Side-chain changes in a minibinder against dihydroorotate dehydrogenase

The target is a protein from Alphaproteobacteria annotated as dihydroorotate dehydrogenase, possibly just one domain of it. The site is built largely from loops, with some helix and strand residues alongside.

Target sequence: MKNTIYKILRETEWKNFQSENIFTGSVHDKRDGFIHMSANTQLMGTLDKHYVDIKTIILAQFDAKLLQGVKWEISRGGEKFPHIYGTLTASALKQYWTLEAGENSRFTLPKNI

Starting minibinder, 69 residues: QSIAELLDDPNIDEKQADKIFVRIQTDPNLTDDDKRRLLRALGGFVVSGGDIEKMRKTMREIVEAARSQ

A model of the two together, with the target as the first chain:
């Protein structure tokens, strides 16, 4: 079983994370009271639902074992998603990709994530 | 600095709010539910505005309840 979970970040959020070495959450995360993350199999669904008109995102891969407050909880669709009751720290970041939306306005995920 | 002390600042701008977010998120003595309630109260104020004193009161009540457990 993979211990990796993902955050989809907008460019401004990514720049702030790189500068501060800590991410406290997006606007949506702050409204809900935890940081929303995704498993690899959940990424395309999240992109298709919430990033339709966005041309560039950063896909950040984290080692869940190095994060505090990871909790898999059922969301409104009935599927469990990883939620972080804590922060994302630079020390838990494994790698990242800058992804550009294609001509069909969809993103292509990196292979073997 | 405690959450209560950070909330006492007469102005809670984006920089002060970030300090409070981090302090909540890293507190070893808060449950996940306490963190969620505190983060939602502060996050709601930061994103949508509103009554700062109502937000302070709500957050102080949550902190006080957490200390009493």
């Amino acid at each position: 079983m993979k211990n990796t979970i993902y955050k989809i970040l907008r460019e401004t959020e990514w720049k702030n994370f790189q500068s501060e070495n800590i991410f406290t959450g997006s606007v949506h995360d702050k409204r809900d009271g935890f940081i929303h993350m995704s498993a690899n199999t959940q990424l395309m669904g999240t992109l298709d639902k919430h990033y339709v008109d966005i041309k560039t995102i950063i896909l950040a891969q984290f080692d869940a074992k190095l994060l505090q407050g990871v909790k898999w909880e059922i969301s409104r669709g009935g599927e469990k998603f990883p939620h972080i009751y804590g922060t994302l720290t630079a020390s838990a970041l494994k790698q990242y990709w800058t992804l550009e939306a294609g001509e069909n306005s969809r993103f292509t995920l990196p292979k073997n994530i | 600095q405690s959450i209560a002390e950070l909330l006492d600042d007469p102005n809670i701008d984006e920089k002060q709010a970030d300090k409070i977010f981090v302090r909540i998120q890293t507190d070893p003595n808060l449950t996940d539910d306490d963190k969620r309630r505190l983060l939602r109260a502060l996050g709601g104020f930061v994103v949508s505005g509103g009554d700062i004193e109502k937000m302070r009161k709500t957050m102080r009540e949550i902190v006080e309840a957490a200390r009493s457990q």

All the structures and effects on binding described here are computed predictions, and none comes from an experiment.

The starting binder meets the site with helices 2 and 3. On helix 2, D18 pairs with target K30, while F21, V22 and Q25 cover a patch around target I22, T24 and G86. On helix 3, binder D32 pairs with target K71, R36, L39 and R40 lie along target D32, G33 and F34, and V47 rests on target V27 and R31. Each mutant is made from, and compared with, the best design so far, which I call the baseline.

1. L39E puts a carboxylate in place of the helix 3 leucine that rests on target G33. Predicted binding trails far behind that of the baseline. The mutant has no reliable docked position, probably because a glycine offers nothing to compensate for burying a charge.

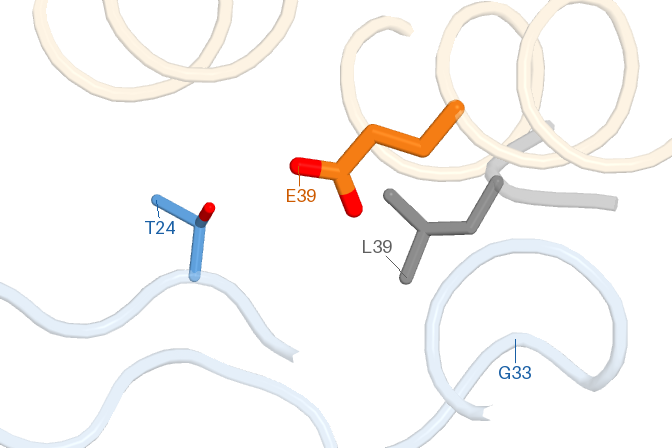
L39E near target T24 and G33, with the old side chain in gray, the new one in orange and target residues in blue. Here and below, any dashes link polar atoms that lie close in one sampled model; the description keeps to bonds found in a majority of the models.

2. L39W replaces the same leucine over target G33 with a large aromatic ring. Modelled recognition of the target is much poorer, and the binder's placement becomes uncertain. Hydrophobicity alone seems insufficient here, and I suspect the indole is too bulky.

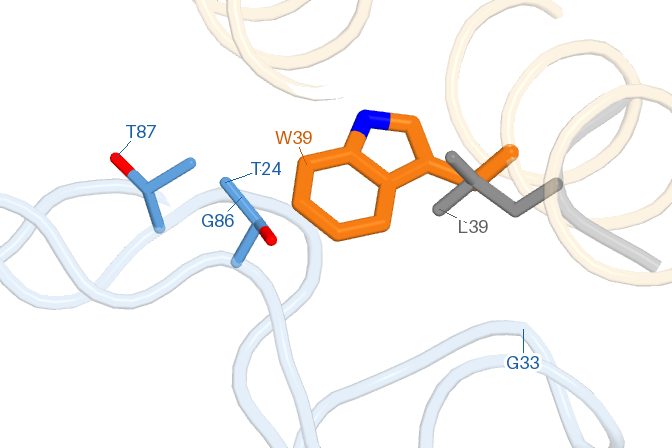
L39W with target T24, G33, G86 and T87.

3. Q25F changes the helix 2 glutamine that hydrogen-bonds to the backbone of target T24 and G86 and lies against T87. My expectation is that it weakens binding greatly. No convincing complex forms, plausibly because a phenyl ring covers backbone polar groups without offering them a hydrogen bond.

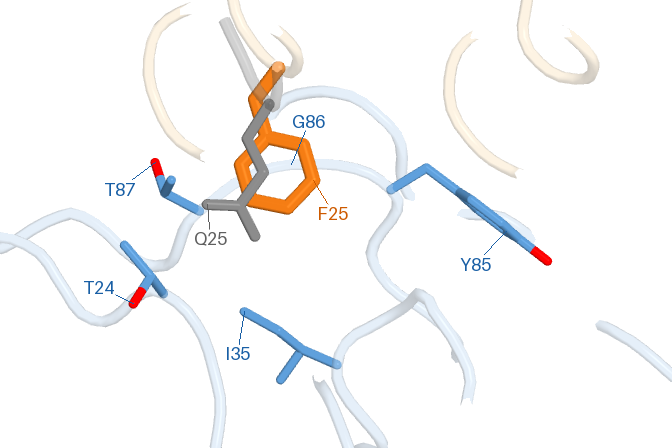
Q25F among target T24, I35, Y85, G86 and T87.

4. R36K keeps the positive charge where helix 3 lies against target G33, F34 and Y85. The change boosts predicted affinity and enters the baseline. Lysine touches the same residues, while binder D18 loses its salt bridge to target K30, so the contacts do not explain the gain.

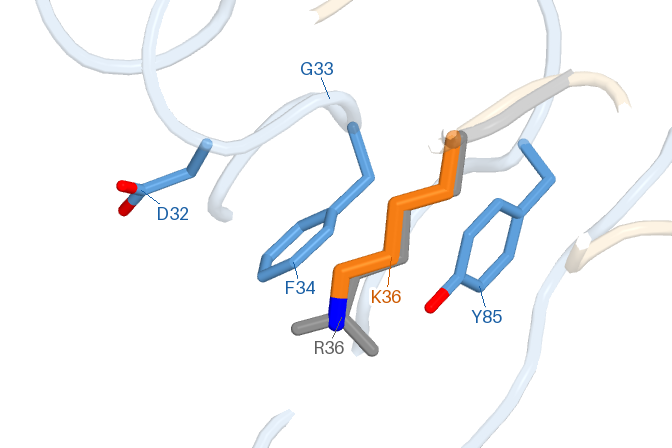
R36K beside target D32, G33, F34 and Y85.

5. Q16L and L39R together alter a helix 2 glutamine with no lasting target contact and the leucine over target G33. Against the baseline, this mutant is predicted to be much the weaker binder, and it docks in no definite way. A long, charged residue at position 39 is my suspect, though Q16L cannot be cleared.

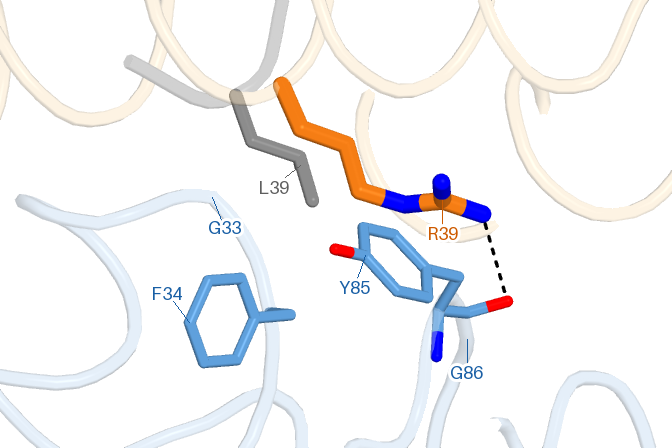
L39R with target G33, F34, Y85 and G86.

6. Q25R and L39V change both the glutamine bonded to the target backbone at T24 and G86 and the leucine on target G33. The pair has essentially no effect on computed binding, and the baseline stays. R25 keeps the bond to target T24 and lies against I35, G86 and T87. V39 touches target K30 and G33, and binder R40 also reaches G33. Arginine presumably preserves hydrogen-bond donation and valine a compact nonpolar contact, although their effects could be offsetting.

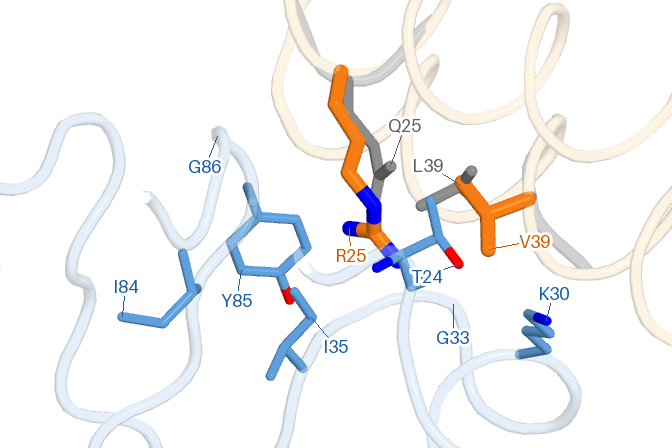
Q25R and L39V among target T24, K30, G33, I35, I84, Y85 and G86.

7. F21W enlarges the helix 2 ring that sits on target T24 and K30. Predicted binding falls far short of the baseline's. There is no trustworthy arrangement to inspect, but the space may suit a phenyl ring better than an indole.

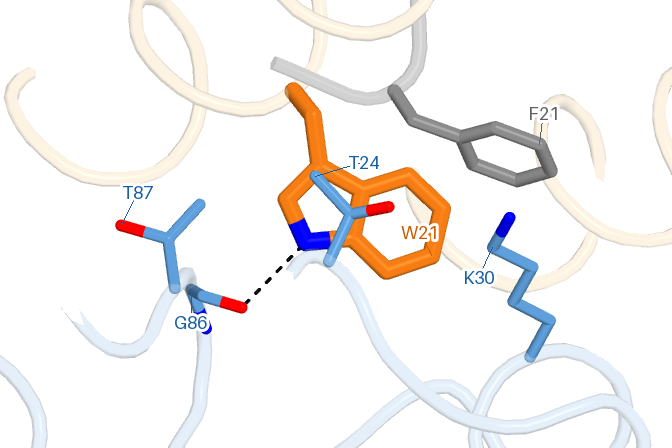
F21W with target T24, K30, G86 and T87.

8. Q25E turns the amide bonded to the backbone of target T24 and G86 into an acid of similar shape. Computed recognition is far poorer, with no settled binding mode. Glutamate, like phenylalanine, cannot donate a side-chain hydrogen bond, whereas glutamine and arginine can, which suggests that this position needs a donor.

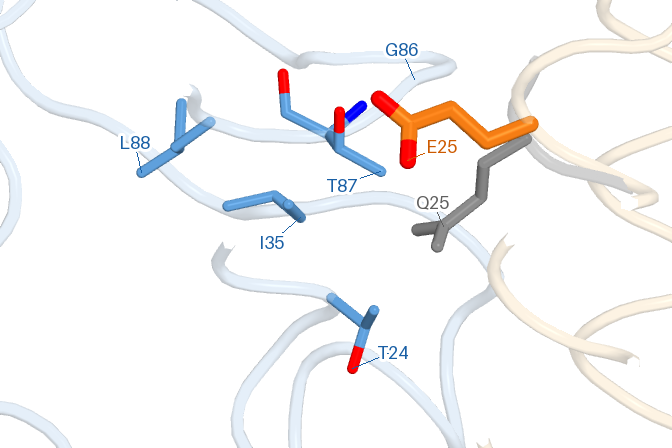
Q25E, overlaid on the earlier design's pose, near target T24, I35, G86, T87 and L88.

9. D18N neutralizes a helix 2 aspartate that now only grazes target T24 and K30. From the prediction, I expect it to strengthen binding, and it joins R36K in the baseline. N18 settles against target I22, and binder R40 gains contact with target G33. A neutral amide is probably easier than a carboxylate to place beside isoleucine.

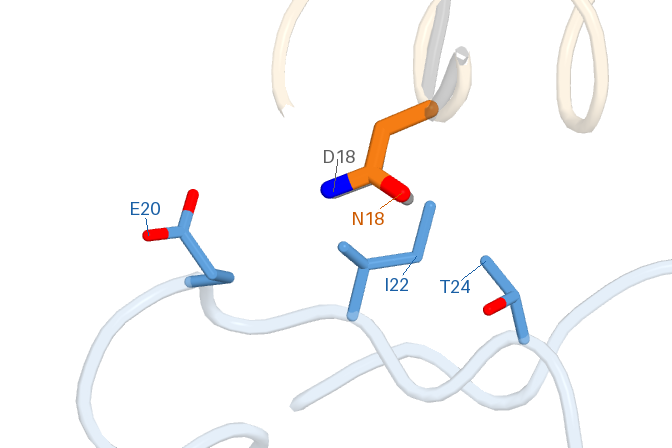
D18N near target E20, I22 and T24, with the old binder overlaid on the new pose.

10. K35L and G44A alter helix 3 residues that lightly brush target Y85 and K30, respectively. Together they severely compromise predicted affinity, leaving the complex ill defined. Either losing the lysine or adding a methyl at position 44 could be responsible.

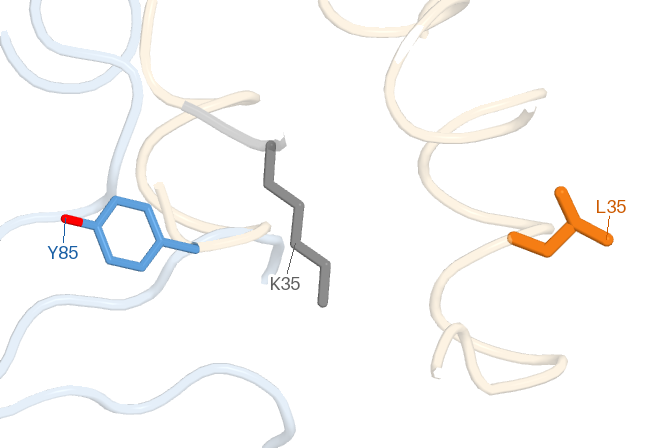
K35L, overlaid on the earlier design's pose, beside target Y85.

11. G43Y adds a large ring where helix 3 just skims target K30. The mutant is modelled as a far weaker binder than the baseline and cannot be placed reliably. Glycine may be what lets the helix approach so closely.

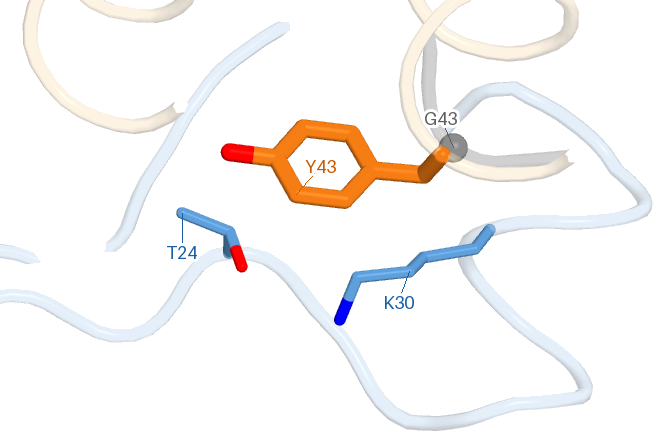
G43Y, overlaid on the earlier design's pose, with target T24 and K30.

12. F21S swaps the binder's ring on target T24 for a small hydroxyl side chain. The change greatly impairs predicted binding. Serine makes no persistent contact with the target, so lost packing is the likely cost.

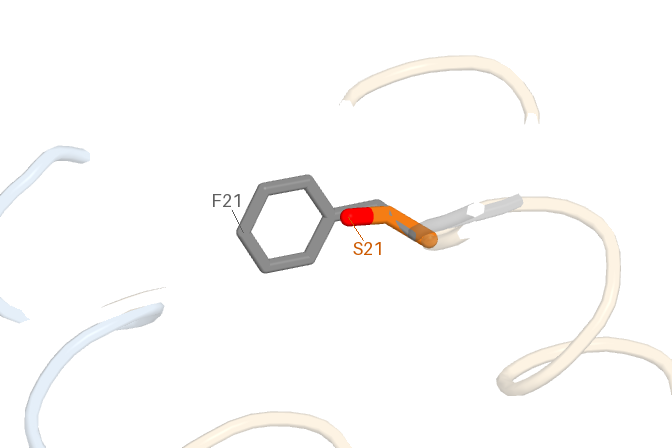
F21S, with the old binder overlaid on the new pose.

13. R40V removes the helix 3 arginine that hydrogen-bonds to the backbone of target R31 and lies along target D32 and G33. Computed binding drops well below the baseline's, and no clear docking emerges. Valine lacks both the reach and the donor groups, which probably accounts for the large loss.

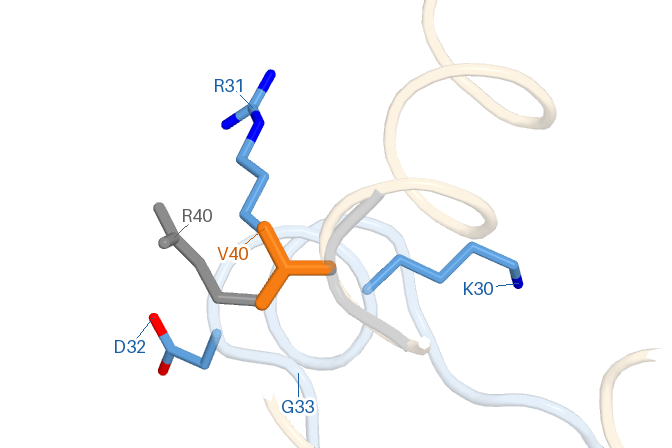
R40V, overlaid on the earlier design's pose, with target K30, R31, D32 and G33.

14. E14K reverses the charge of a helix 2 glutamate that hydrogen-bonds to target N16 and sits near the likewise negative target E20. Predicted recognition is much poorer, and the binder's position is unresolved. The bond to N16 may matter more than relief of the repulsion.

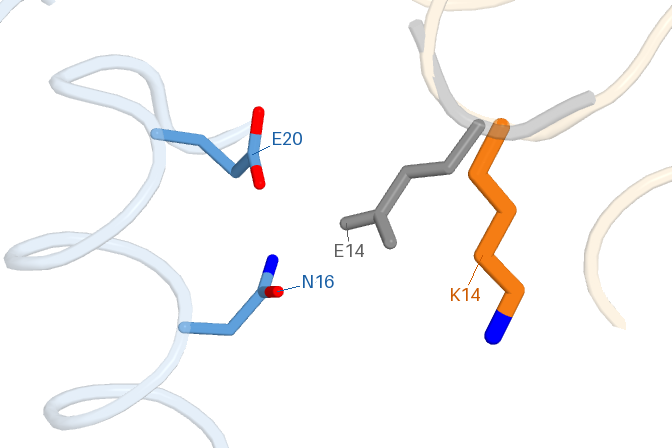
E14K, overlaid on the earlier design's pose, near target N16 and E20.

15. K36R restores arginine against target G33, F34 and Y85, while K54E reverses a helix 4 charge with no stable target contact. I expect from the model that the pair strengthens binding greatly, and both enter the baseline. R36 keeps that packing and adds a hydrogen bond to the backbone of target D32, and binder K15 gains a salt bridge to target E20. E54 stays off the interface but might act through overall charge. Neither change can take the credit alone, especially as lysine was earlier preferred at position 36.

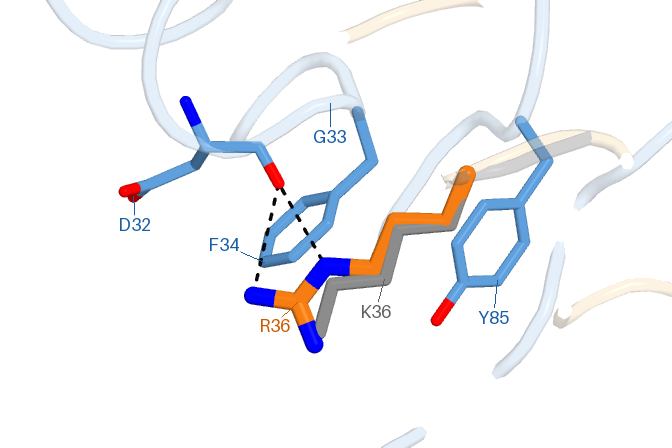
K36R beside target D32, G33, F34 and Y85.

16. F21S, now made in this baseline, again takes the ring off target T24. It sharply compromises modelled affinity. Serine holds no contact, and although binder Q25 gains a bond to the backbone of target G86, binder E14 leaves target N16 and E20. The ring seems to help seat helix 2 as a whole.

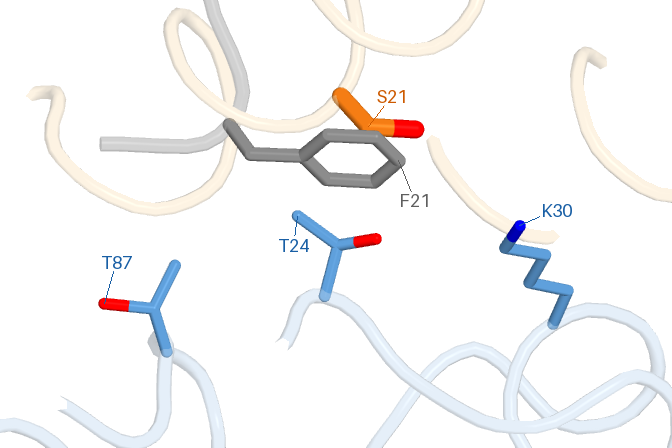
F21S with target T24, K30 and T87.

17. G43A adds just a methyl to the binder glycine that grazes target K30. Relative to the baseline, the mutant is expected to bind far more weakly. Alanine does lie against K30, but binder E14 loses its contacts with target N16 and E20. I infer that even a methyl shifts the binder, which fits the tyrosine result.

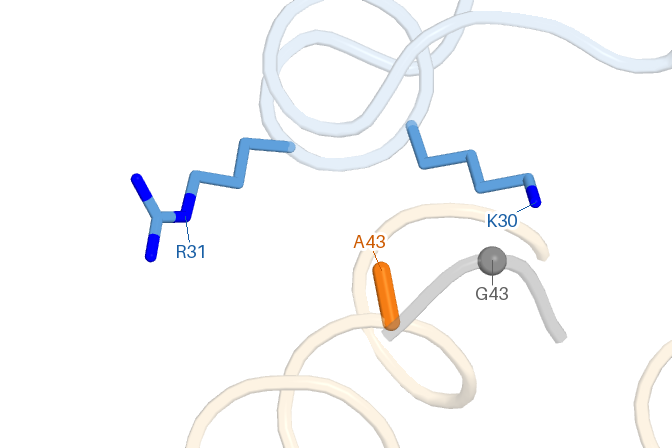
G43A next to target K30 and R31.

18. E14Q neutralizes the binder glutamate that bonds to target N16 and lies against E20. It badly impairs computed binding. Q14 loses hold of the target, binder K15 parts from target E20 and N18 from I22, and Q25 trades a backbone bond at target Q68 for one at G86. Binder F21 and V22 pick up target K30 and I22 instead. Taken with E14K, this suggests that the carboxylate helps hold helix 2 in register.

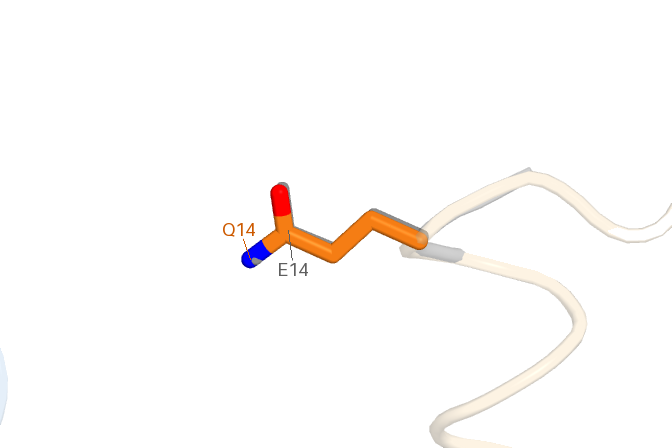
E14Q, with the old binder overlaid on the new pose.

19. R40H puts an imidazole in place of the arginine that bonds to the backbone of target R31 and covers target D32 and G33. Predicted binding lags far behind the baseline's, with no dependable complex. Histidine can donate a hydrogen bond but is shorter and mostly neutral, so, as with valine, reach or charge is probably missing.

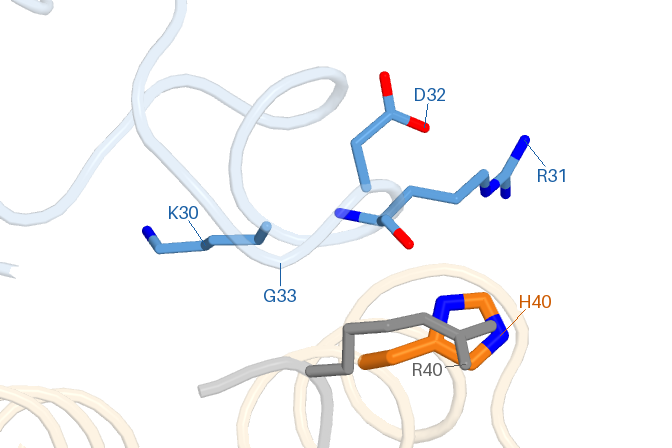
R40H with target K30, R31, D32 and G33.

The best design is mutant 15, which has a confidently modelled interface and is predicted to bind far better than the start. With position 36 back to arginine, it differs from the start only by D18N and K54E.

Final sequence: QSIAELLDDPNIDEKQANKIFVRIQTDPNLTDDDKRRLLRALGGFVVSGGDIEEMRKTMREIVEAARSQ

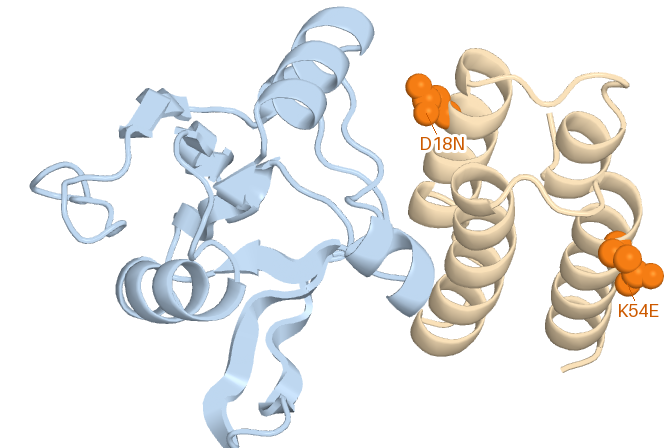
The final complex, with the target in pale blue, the binder in pale orange and the side chains changed by D18N and K54E as orange spheres.

On binder helix 2, the predictions favor glutamate at 14 facing target N16, a neutral amide at 18 against target I22, phenylalanine at 21 on target T24, and a hydrogen-bond donor at 25, where glutamine ends up bonded to target Q68 and T87. On helix 3, they favor a modest aliphatic residue at 39 over target G33, arginine at 40 reaching the backbone of target R31, and glycine at 43. Position 36 takes a long basic side chain, with arginine favored only as tested alongside E54. The salt bridges from binder K15 to target E20 and binder D32 to target K71 look useful, as does packing by binder K35, V46 and V47, but no mutant isolates them.

The predictions disfavor charge or bulk at 39, a side chain that cannot donate at 25, a larger ring or a small polar residue at 21, shorter residues at 40, added bulk at 43, and loss of the acid at 14, even with a like charge nearby.